Engineer: The target is the ZAD domain of the Drosophila melanogaster zinc finger protein indra: VRCDHCGTSQGSKSVFSGQKVFLGRKITDVLETITHRSIPSSLPIKICFVCTSTFMSSAALIEKVRETVDRVQEQ

The starting nanobody, numbered sequentially, is: EVQLVESGGGVVQPGRSLRLSCAASGFTISDDFMHWVRQAPGKGLEWIGNIDKEGDTNYNPSLKSLVTISRDDSTNTLYLQMNSLRAEDTAIYYCARFDSDDDEPDYWGKGTLVTVSS

Folding the sequences together gives this model.
Amino acid sequence: VRCDHCGTSQGSKSVFSGQKVFLGRKITDVLETITHRSIPSSLPIKICFVCTSTFMSSAALIEKVRETVDRVQEQ
Amino acid sequence: EVQLVESGGGVVQPGRSLRLSCAASGFTISDDFMHWVRQAPGKGLEWIGNIDKEGDTNYNPSLKSLVTISRDDSTNTLYLQMNSLRAEDTAIYYCARFDSDDDEPDYWGKGTLVTVSS
């Protein structure tokens, strides 16, 4: 199975479907944060560990930046 | 019973290196994907990387140049080598075995604390 994002064909590596939870986060929720799009939970996406960790880091940064903007706006 | 015991944590100065160990018992470490995960104070869990049955490693791209995962099958021990440590590397470090069916950890160590402080 290939990763839908990076194309790696390392078939012995775990890949996540969008329905999976990784380290407390559902993968489609992470994708919604990054893309600012509604992502169906049934999306047949497969993502390797490396790409998943990148997506989670990106989502965390986006959330942190949003909090910063919100805080400045509330001043 | 399955046990994972991390060690090697402590207080280190920025820029230094540290090697963490994870002693496994109750299973053969080379039969599974083994992972390192960390949690900084007040933050969520962050995946560091893994090592598969063949010894191939995968790393979180943000950490790839700073960390190396290895294992010693004769002592059933997993290692995390960390270089050029920074204050943001302060965290509790865990080794974990993931259940291949669920892609979630089914066994965790108790963690070892690494504090990077001048």
């Amino acid at each position: 199975v290939r990763c839908d994002h990076c194309g790696t064909s390392q078939g012995s590596k775990s890949v996540f479907s969008g329905q999976k939870v990784f380290l407390g986060r559902k993968i489609t929720d992470v994708l919604e944060t990054i893309t600012h799009r509604s992502i169906p939970s049934s999306l047949p996406i497969k993502i390797c560990f490396v790409c998943t960790s990148t997506f989670m880091s990106s989502a965390a940064l986006i959330e942190k930046v949003r909090e910063t903007v919100d805080r400045v706006q509330e001043q | 019973e399955v046990q994972l015991v991390e060690s090697g944590g402590g207080v280190v100065q920025p820029g230094r290196s540290l090697r963490l160990s994870c002693a496994a018992s109750g299973f053969t470490i080379s039969d599974d994907f083994m992972h390192w995960v960390r949690q900084a104070p007040g933050k969520g869990l962050e995946w560091i990387g893994n090592i598969d049955k063949e010894g191939d490693t995968n790393y979180n791209p943000s950490l790839k140049s700073l960390v190396t995962i290895s294992r010693d099958d004769s002592t059933n021990t997993l290692y995390l080598q960390m270089n050029s440590l920074r204050a943001e590397d302060t965290a509790i470090y865990y080794c974990a075995r993931f259940d291949s069916d669920d892609d979630e950890p089914d066994y965790w160590g108790k963690g070892t604390l690494v504090t990077v402080s001048s």

Analyst: All structures and outcomes here are predictions, with no experimental measurements behind them.

Engineer: What does Phe33Asn/Asp102Glu/Pro105Phe do in the binder's CDR1 and CDR3?

Analyst: The starting design has no reliable pose, so its contacts are unknown. This variant is a far better predicted binder and becomes the running best. Phe105 rests against target Phe22 and Leu23, Glu102 makes a backbone hydrogen bond to target Lys20, and Asn33 grazes target Ser12, Ser14 and Phe49. Covering hydrophobic surface plausibly helps, though no substitution is isolated.

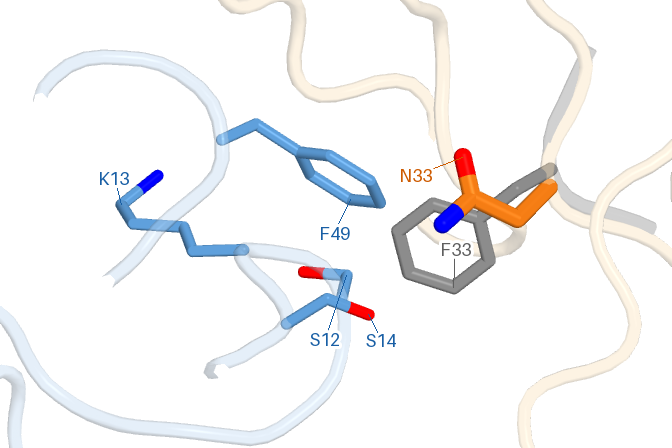
Phe33Asn is shown near target Ser12, Lys13, Ser14 and Phe49, with the old side chain gray, the new one orange and target residues blue. Here and below, any dashes link polar atoms that lie close in one sampled model; only those that persist from model to model count as bonds in the text.

Engineer: And Phe98Trp, in CDR3?

Analyst: Phe98 lies against target Phe16 and Phe49. Predicted affinity is slightly higher, and the substitution is kept. Trp98 retains both contacts, reaches target Phe22 and hydrogen-bonds to target Ser14. Its larger ring probably covers this aromatic patch more fully.

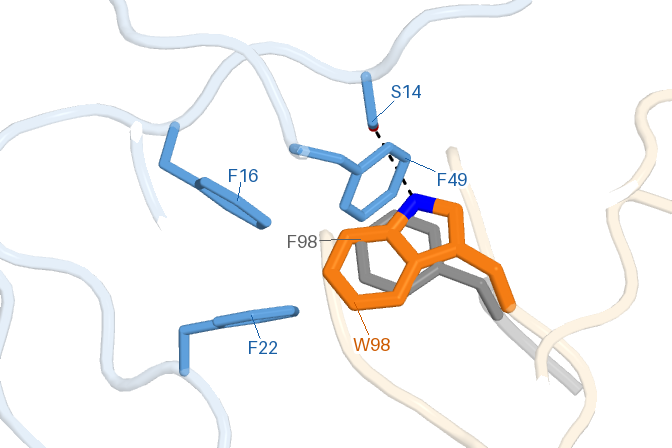
Phe98Trp is shown with target Ser14, Phe16, Phe22 and Phe49.

Engineer: What about restoring the original CDR3 with Trp98Phe/Glu102Asp/Phe105Pro?

Analyst: Trp98 contacts the target's aromatic patch and Ser14, Glu102 its Lys20, and Phe105 its Phe22 and Leu23. The predicted loss is large, so the running best stands. No dependable pose remains, which suggests that Asn33 alone cannot establish the interface.

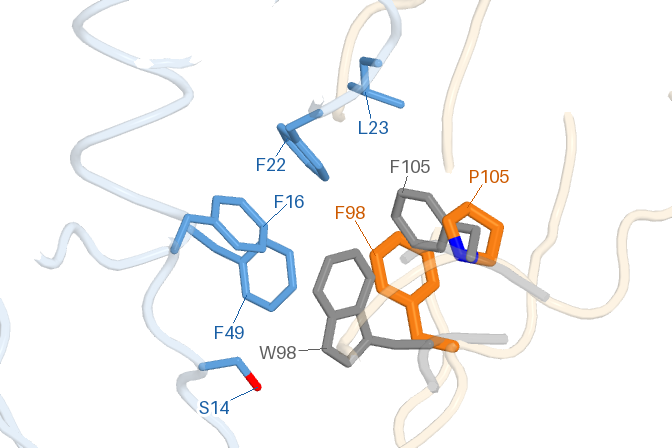
Trp98Phe/Phe105Pro is shown with target Ser14, Phe16, Phe22, Leu23 and Phe49.

Engineer: How does Asp52Asn/Glu54Tyr/Asn58Thr fare in CDR2?

Analyst: Asp52 touches target Ser12, Glu54 has no consistent partner, and Asn58 meets target Lys13 and Val50. The variant is a poorer predicted binder and is dropped. Asn52 adds a hydrogen bond to target Ser12, Tyr54 stays unengaged, and Thr58 keeps the old contacts. Binder Asp103 gains a backbone hydrogen bond to target Lys20, but Trp98 loses target Phe16, which may outweigh the new bonds.

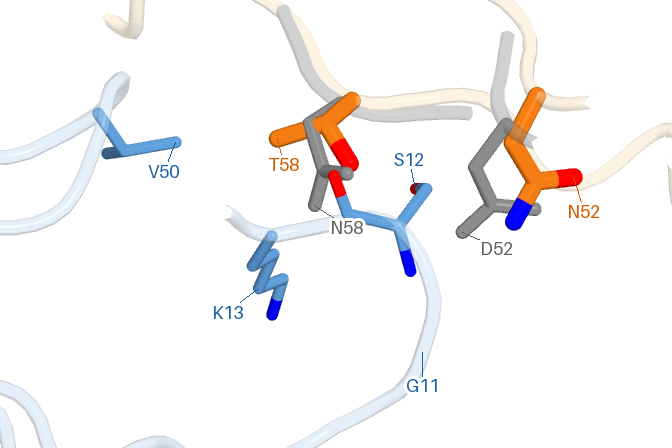
Asp52Asn/Asn58Thr is shown with target Gly11, Ser12, Lys13 and Val50.

Engineer: What happens with Lys53Asp/Asp56Asn/Asp103Glu?

Analyst: In CDR2, Lys53 and Asp56 lack stable contacts, while CDR3's Asp103 leans on target Lys20. Predicted affinity is higher, making this the running best. Asp53 forms a salt bridge with target Lys13, and Asn56 brushes target Gln10. Glu103 lies along target Phe16, Ser17 and Lys20, hydrogen-bonding to the Ser17 backbone. Binder Asp52 and Asn58 release target Ser12 and Lys13, respectively. Charge complementarity and glutamate's longer reach may both contribute.

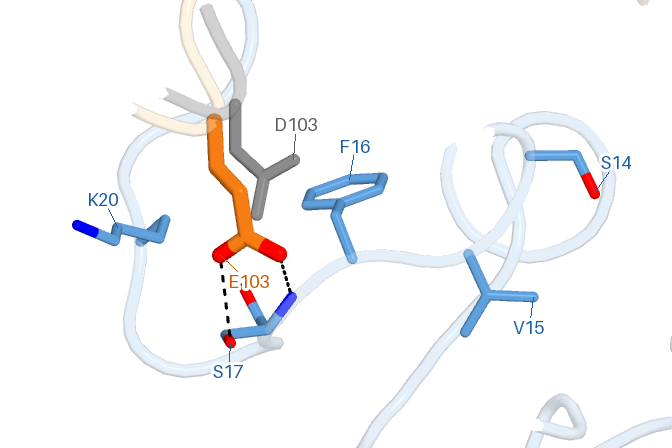
Asp103Glu is shown with target Phe16, Ser17 and Lys20.

Engineer: And Thr28Ser/Trp98Leu/Glu103Asn?

Analyst: Thr28 in CDR1 has no lasting contact. Trp98 now touches target Phe16, Phe22 and Phe49, and Glu103 spans target Phe16, Ser17 and Lys20. This variant is far inferior by the score and is discarded. Ser28 remains unengaged, Leu98 keeps only Phe49, and Asn103 touches Phe16 and hydrogen-bonds to the target's Val15 backbone. Binder Asn56 settles against target Gln10, while framework Trp108 loses target Leu23. Thinner hydrophobic packing is a likely cause, though the change at 103 could also matter.

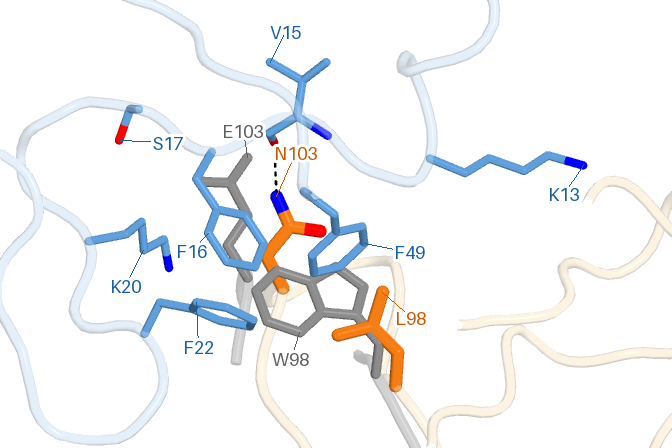
Trp98Leu/Glu103Asn is shown with target Val15, Phe16, Ser17, Lys20, Phe22 and Phe49.

Engineer: What does Asn33Phe do by itself in CDR1?

Analyst: Asn33 hydrogen-bonds to the backbone of target Lys13. Predicted affinity is about the same, and Asn33 stays. Phe33 presses against target Lys13, Ser14 and Phe49, while binder Asp53 loses its packing against Lys13. The ring's contacts may roughly repay what is lost.

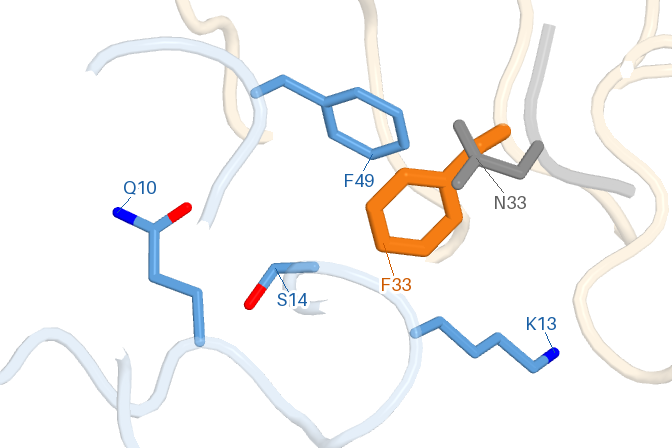
Asn33Phe is shown with target Gln10, Lys13, Ser14 and Phe49.

Engineer: And Asp52Leu in CDR2?

Analyst: Asp52 only skims target Gly11. The variant is a comparable predicted binder and is not adopted. Leu52 lightly touches target Gln10 and Ser14, and binder Asp53 loses packing against target Lys13. Position 52 seems too peripheral here for its chemistry to matter much.

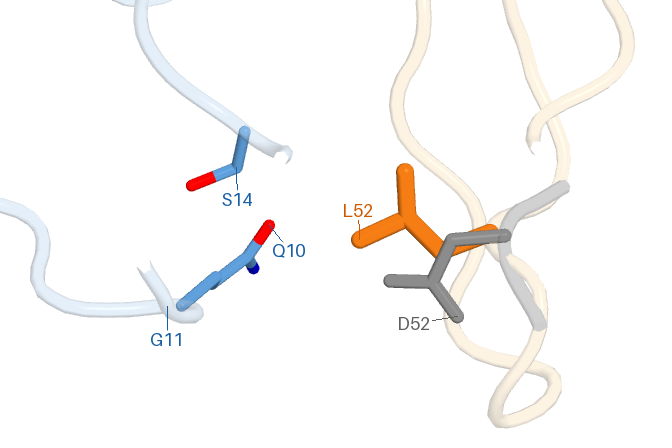
Asp52Leu is shown with target Gln10, Gly11 and Ser14.

Engineer: How about Ser100Gln in CDR3?

Analyst: Ser100 has a glancing contact with target Lys13. There is no clear predicted gain or loss, so serine remains. The longer Gln100 lies against Lys13 and hydrogen-bonds to the target's Ser12 backbone, but binder Asn58 loses target Val50. These effects may cancel.

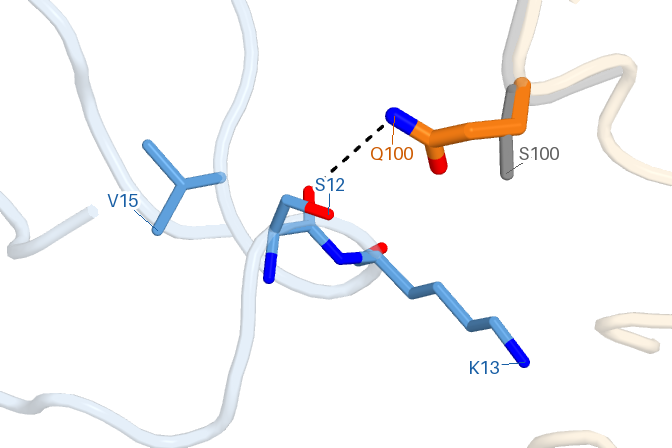
Ser100Gln is shown with target Ser12, Lys13 and Val15.

Engineer: What follows from Asn33Ser?

Analyst: This replaces the CDR1 asparagine bonded to the target's Lys13 backbone. It is expected to reduce affinity slightly and is not kept. Ser33 just reaches target Ser14. Binder Asp53 loses both its packing and its salt bridge with Lys13, and Asn58 trades target Val50 for Lys13. Serine is probably too small to supply either asparagine's bond or phenylalanine's packing.

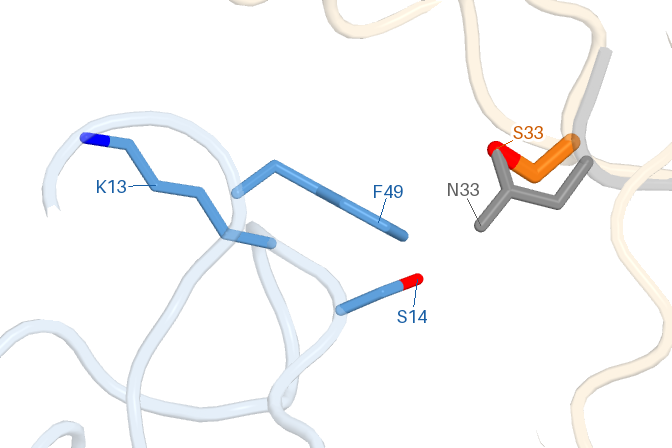
Asn33Ser is shown with target Lys13, Ser14 and Phe49.

Engineer: And Thr28Ser/Asn56Asp/Trp98Leu, across all three CDRs?

Analyst: Thr28 has no regular partner, Asn56 grazes target Gln10, and Trp98 covers target Phe16, Phe22 and Phe49. Predicted affinity is far lower, leaving the running best unchanged. Ser28 stays free, Asp56 rests on Gln10, and Leu98 keeps Phe16 and Phe49 but misses Phe22. Elsewhere, binder Asn50 hydrogen-bonds to target Ser14, Glu103 forms a salt bridge with target Lys46, and Glu104 meets target Lys20. Leucine probably underfills the aromatic patch, although neither variant containing it isolates that effect.

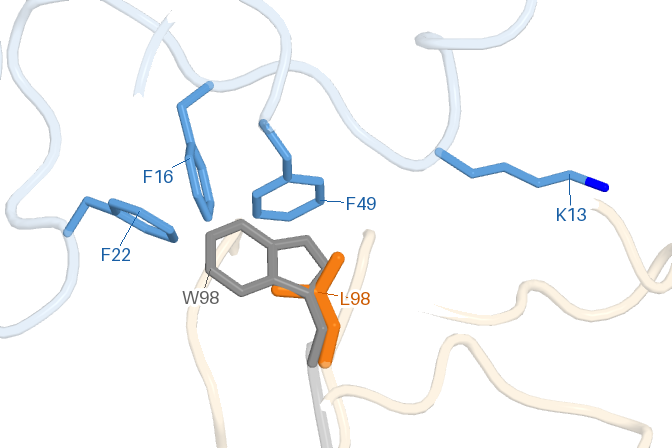
Trp98Leu is shown with target Lys13, Phe16, Phe22 and Phe49.

Engineer: What about Asp53Tyr/Glu103Val/Phe105Ile, in CDR2 and CDR3?

Analyst: Asp53 pairs with target Lys13, Glu103 holds target Phe16, Ser17 and Lys20, and Phe105 covers target Phe22 and Leu23. The result is a large predicted loss, and the variant is set aside. Its pose is too uncertain to assign contacts. Removing two acidic side chains near target lysines is a plausible cause.

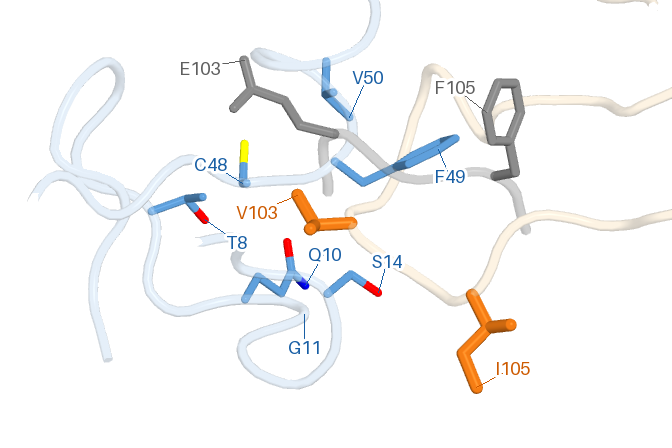
Glu103Val/Phe105Ile is shown with the old binder laid onto the new pose, near target Gln10, Ser14, Phe49 and Val50.

Engineer: How does Asn56Thr/Tyr59Phe/Phe105Ile compare?

Analyst: In CDR2, Asn56 brushes target Gln10 and Tyr59 target Val50, while CDR3's Phe105 sits against target Phe22 and Leu23. Predicted affinity is essentially unchanged, so the running best stays. Thr56 grazes target Gly11, Phe59 still skims Val50, and Ile105 only just reaches Phe22 and Leu23. Binder Asn58 gains a hydrogen bond to target Ser14 and Glu103 a salt bridge with target Lys46, perhaps offsetting the looser packing. Isoleucine's tolerance here points toward positions 53 and 103 in the previous loss.

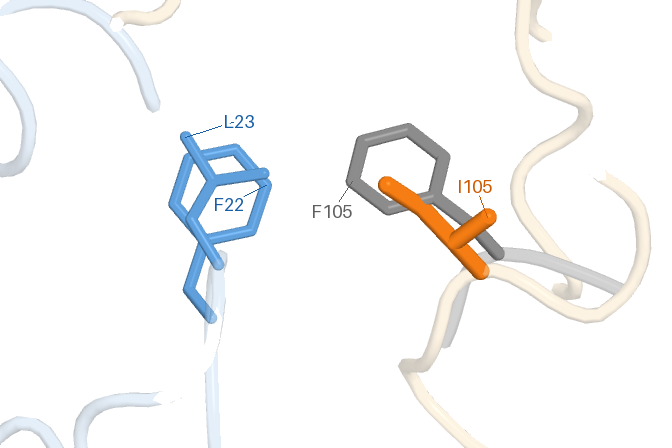
Phe105Ile is shown with target Phe22 and Leu23.

Engineer: And Glu103His alone?

Analyst: This CDR3 glutamate contacts target Phe16, Ser17 and Lys20. Histidine gives a poorer predicted binder, so glutamate is retained. His103 keeps Phe16 and Lys20 but loses Ser17, including the backbone hydrogen bond. Binder Asn56 gains packing and Thr57 a backbone hydrogen bond, both with target Gln10. The site likely suits a flexible, negatively charged hydrogen-bond acceptor.

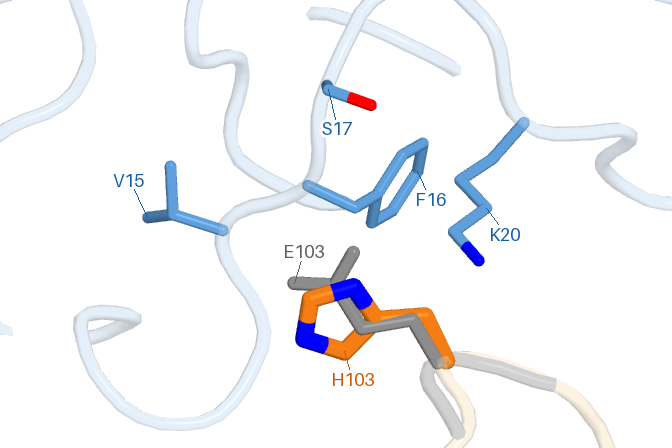
Glu103His is shown with target Val15, Phe16, Ser17 and Lys20.

Engineer: Which design is best overall?

Analyst: The one carrying Phe33Asn/Lys53Asp/Asp56Asn/Phe98Trp/Asp102Glu/Asp103Glu/Pro105Phe is a far better predicted binder than the start, with a confidently modelled interface. Its sequence is: EVQLVESGGGVVQPGRSLRLSCAASGFTISDDNMHWVRQAPGKGLEWIGNIDDEGNTNYNPSLKSLVTISRDDSTNTLYLQMNSLRAEDTAIYYCARWDSDEEEFDYWGKGTLVTVSS

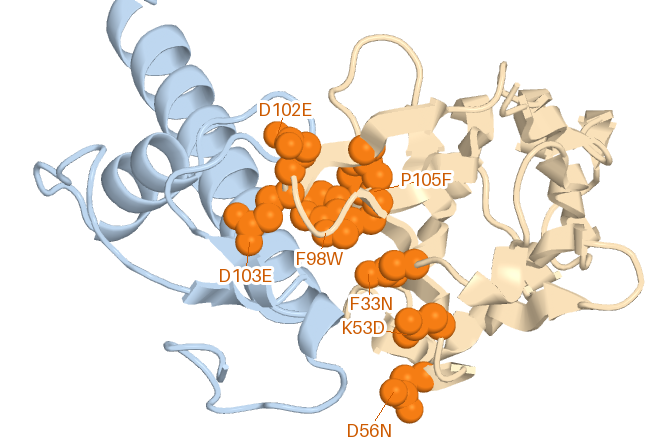
The whole final complex is shown with the target pale blue, the binder pale orange and side chains that differ from the start as orange spheres.

Engineer: What does this target want from a binder?

Analyst: The predictions favor broad hydrophobic coverage, centered on a large aromatic residue, Trp98, against target Phe16, Phe22 and Phe49. Binder Phe105 covers target Phe22 and Leu23, though isoleucine is tolerated in one combination. Framework Val37, Leu45 and Trp108 also meet Leu23, and Trp47 spans target Phe22, Phe49, Val50 and Ser53. Binder His35 adds contact with Phe49, and Asn58 and Pro61 with Val50.

Around that core, they favor acidic binder residues: Asp53 opposite target Lys13, and Glu103 beside target Ser17 and Lys20. Binder position 33 accepts asparagine or phenylalanine, with serine slightly behind, while 52 and 100 tolerate the substitutions tried. The predictions argue against shrinking Trp98 to leucine, replacing Glu103, or trading aromatic packing for extra polar contacts at the edge.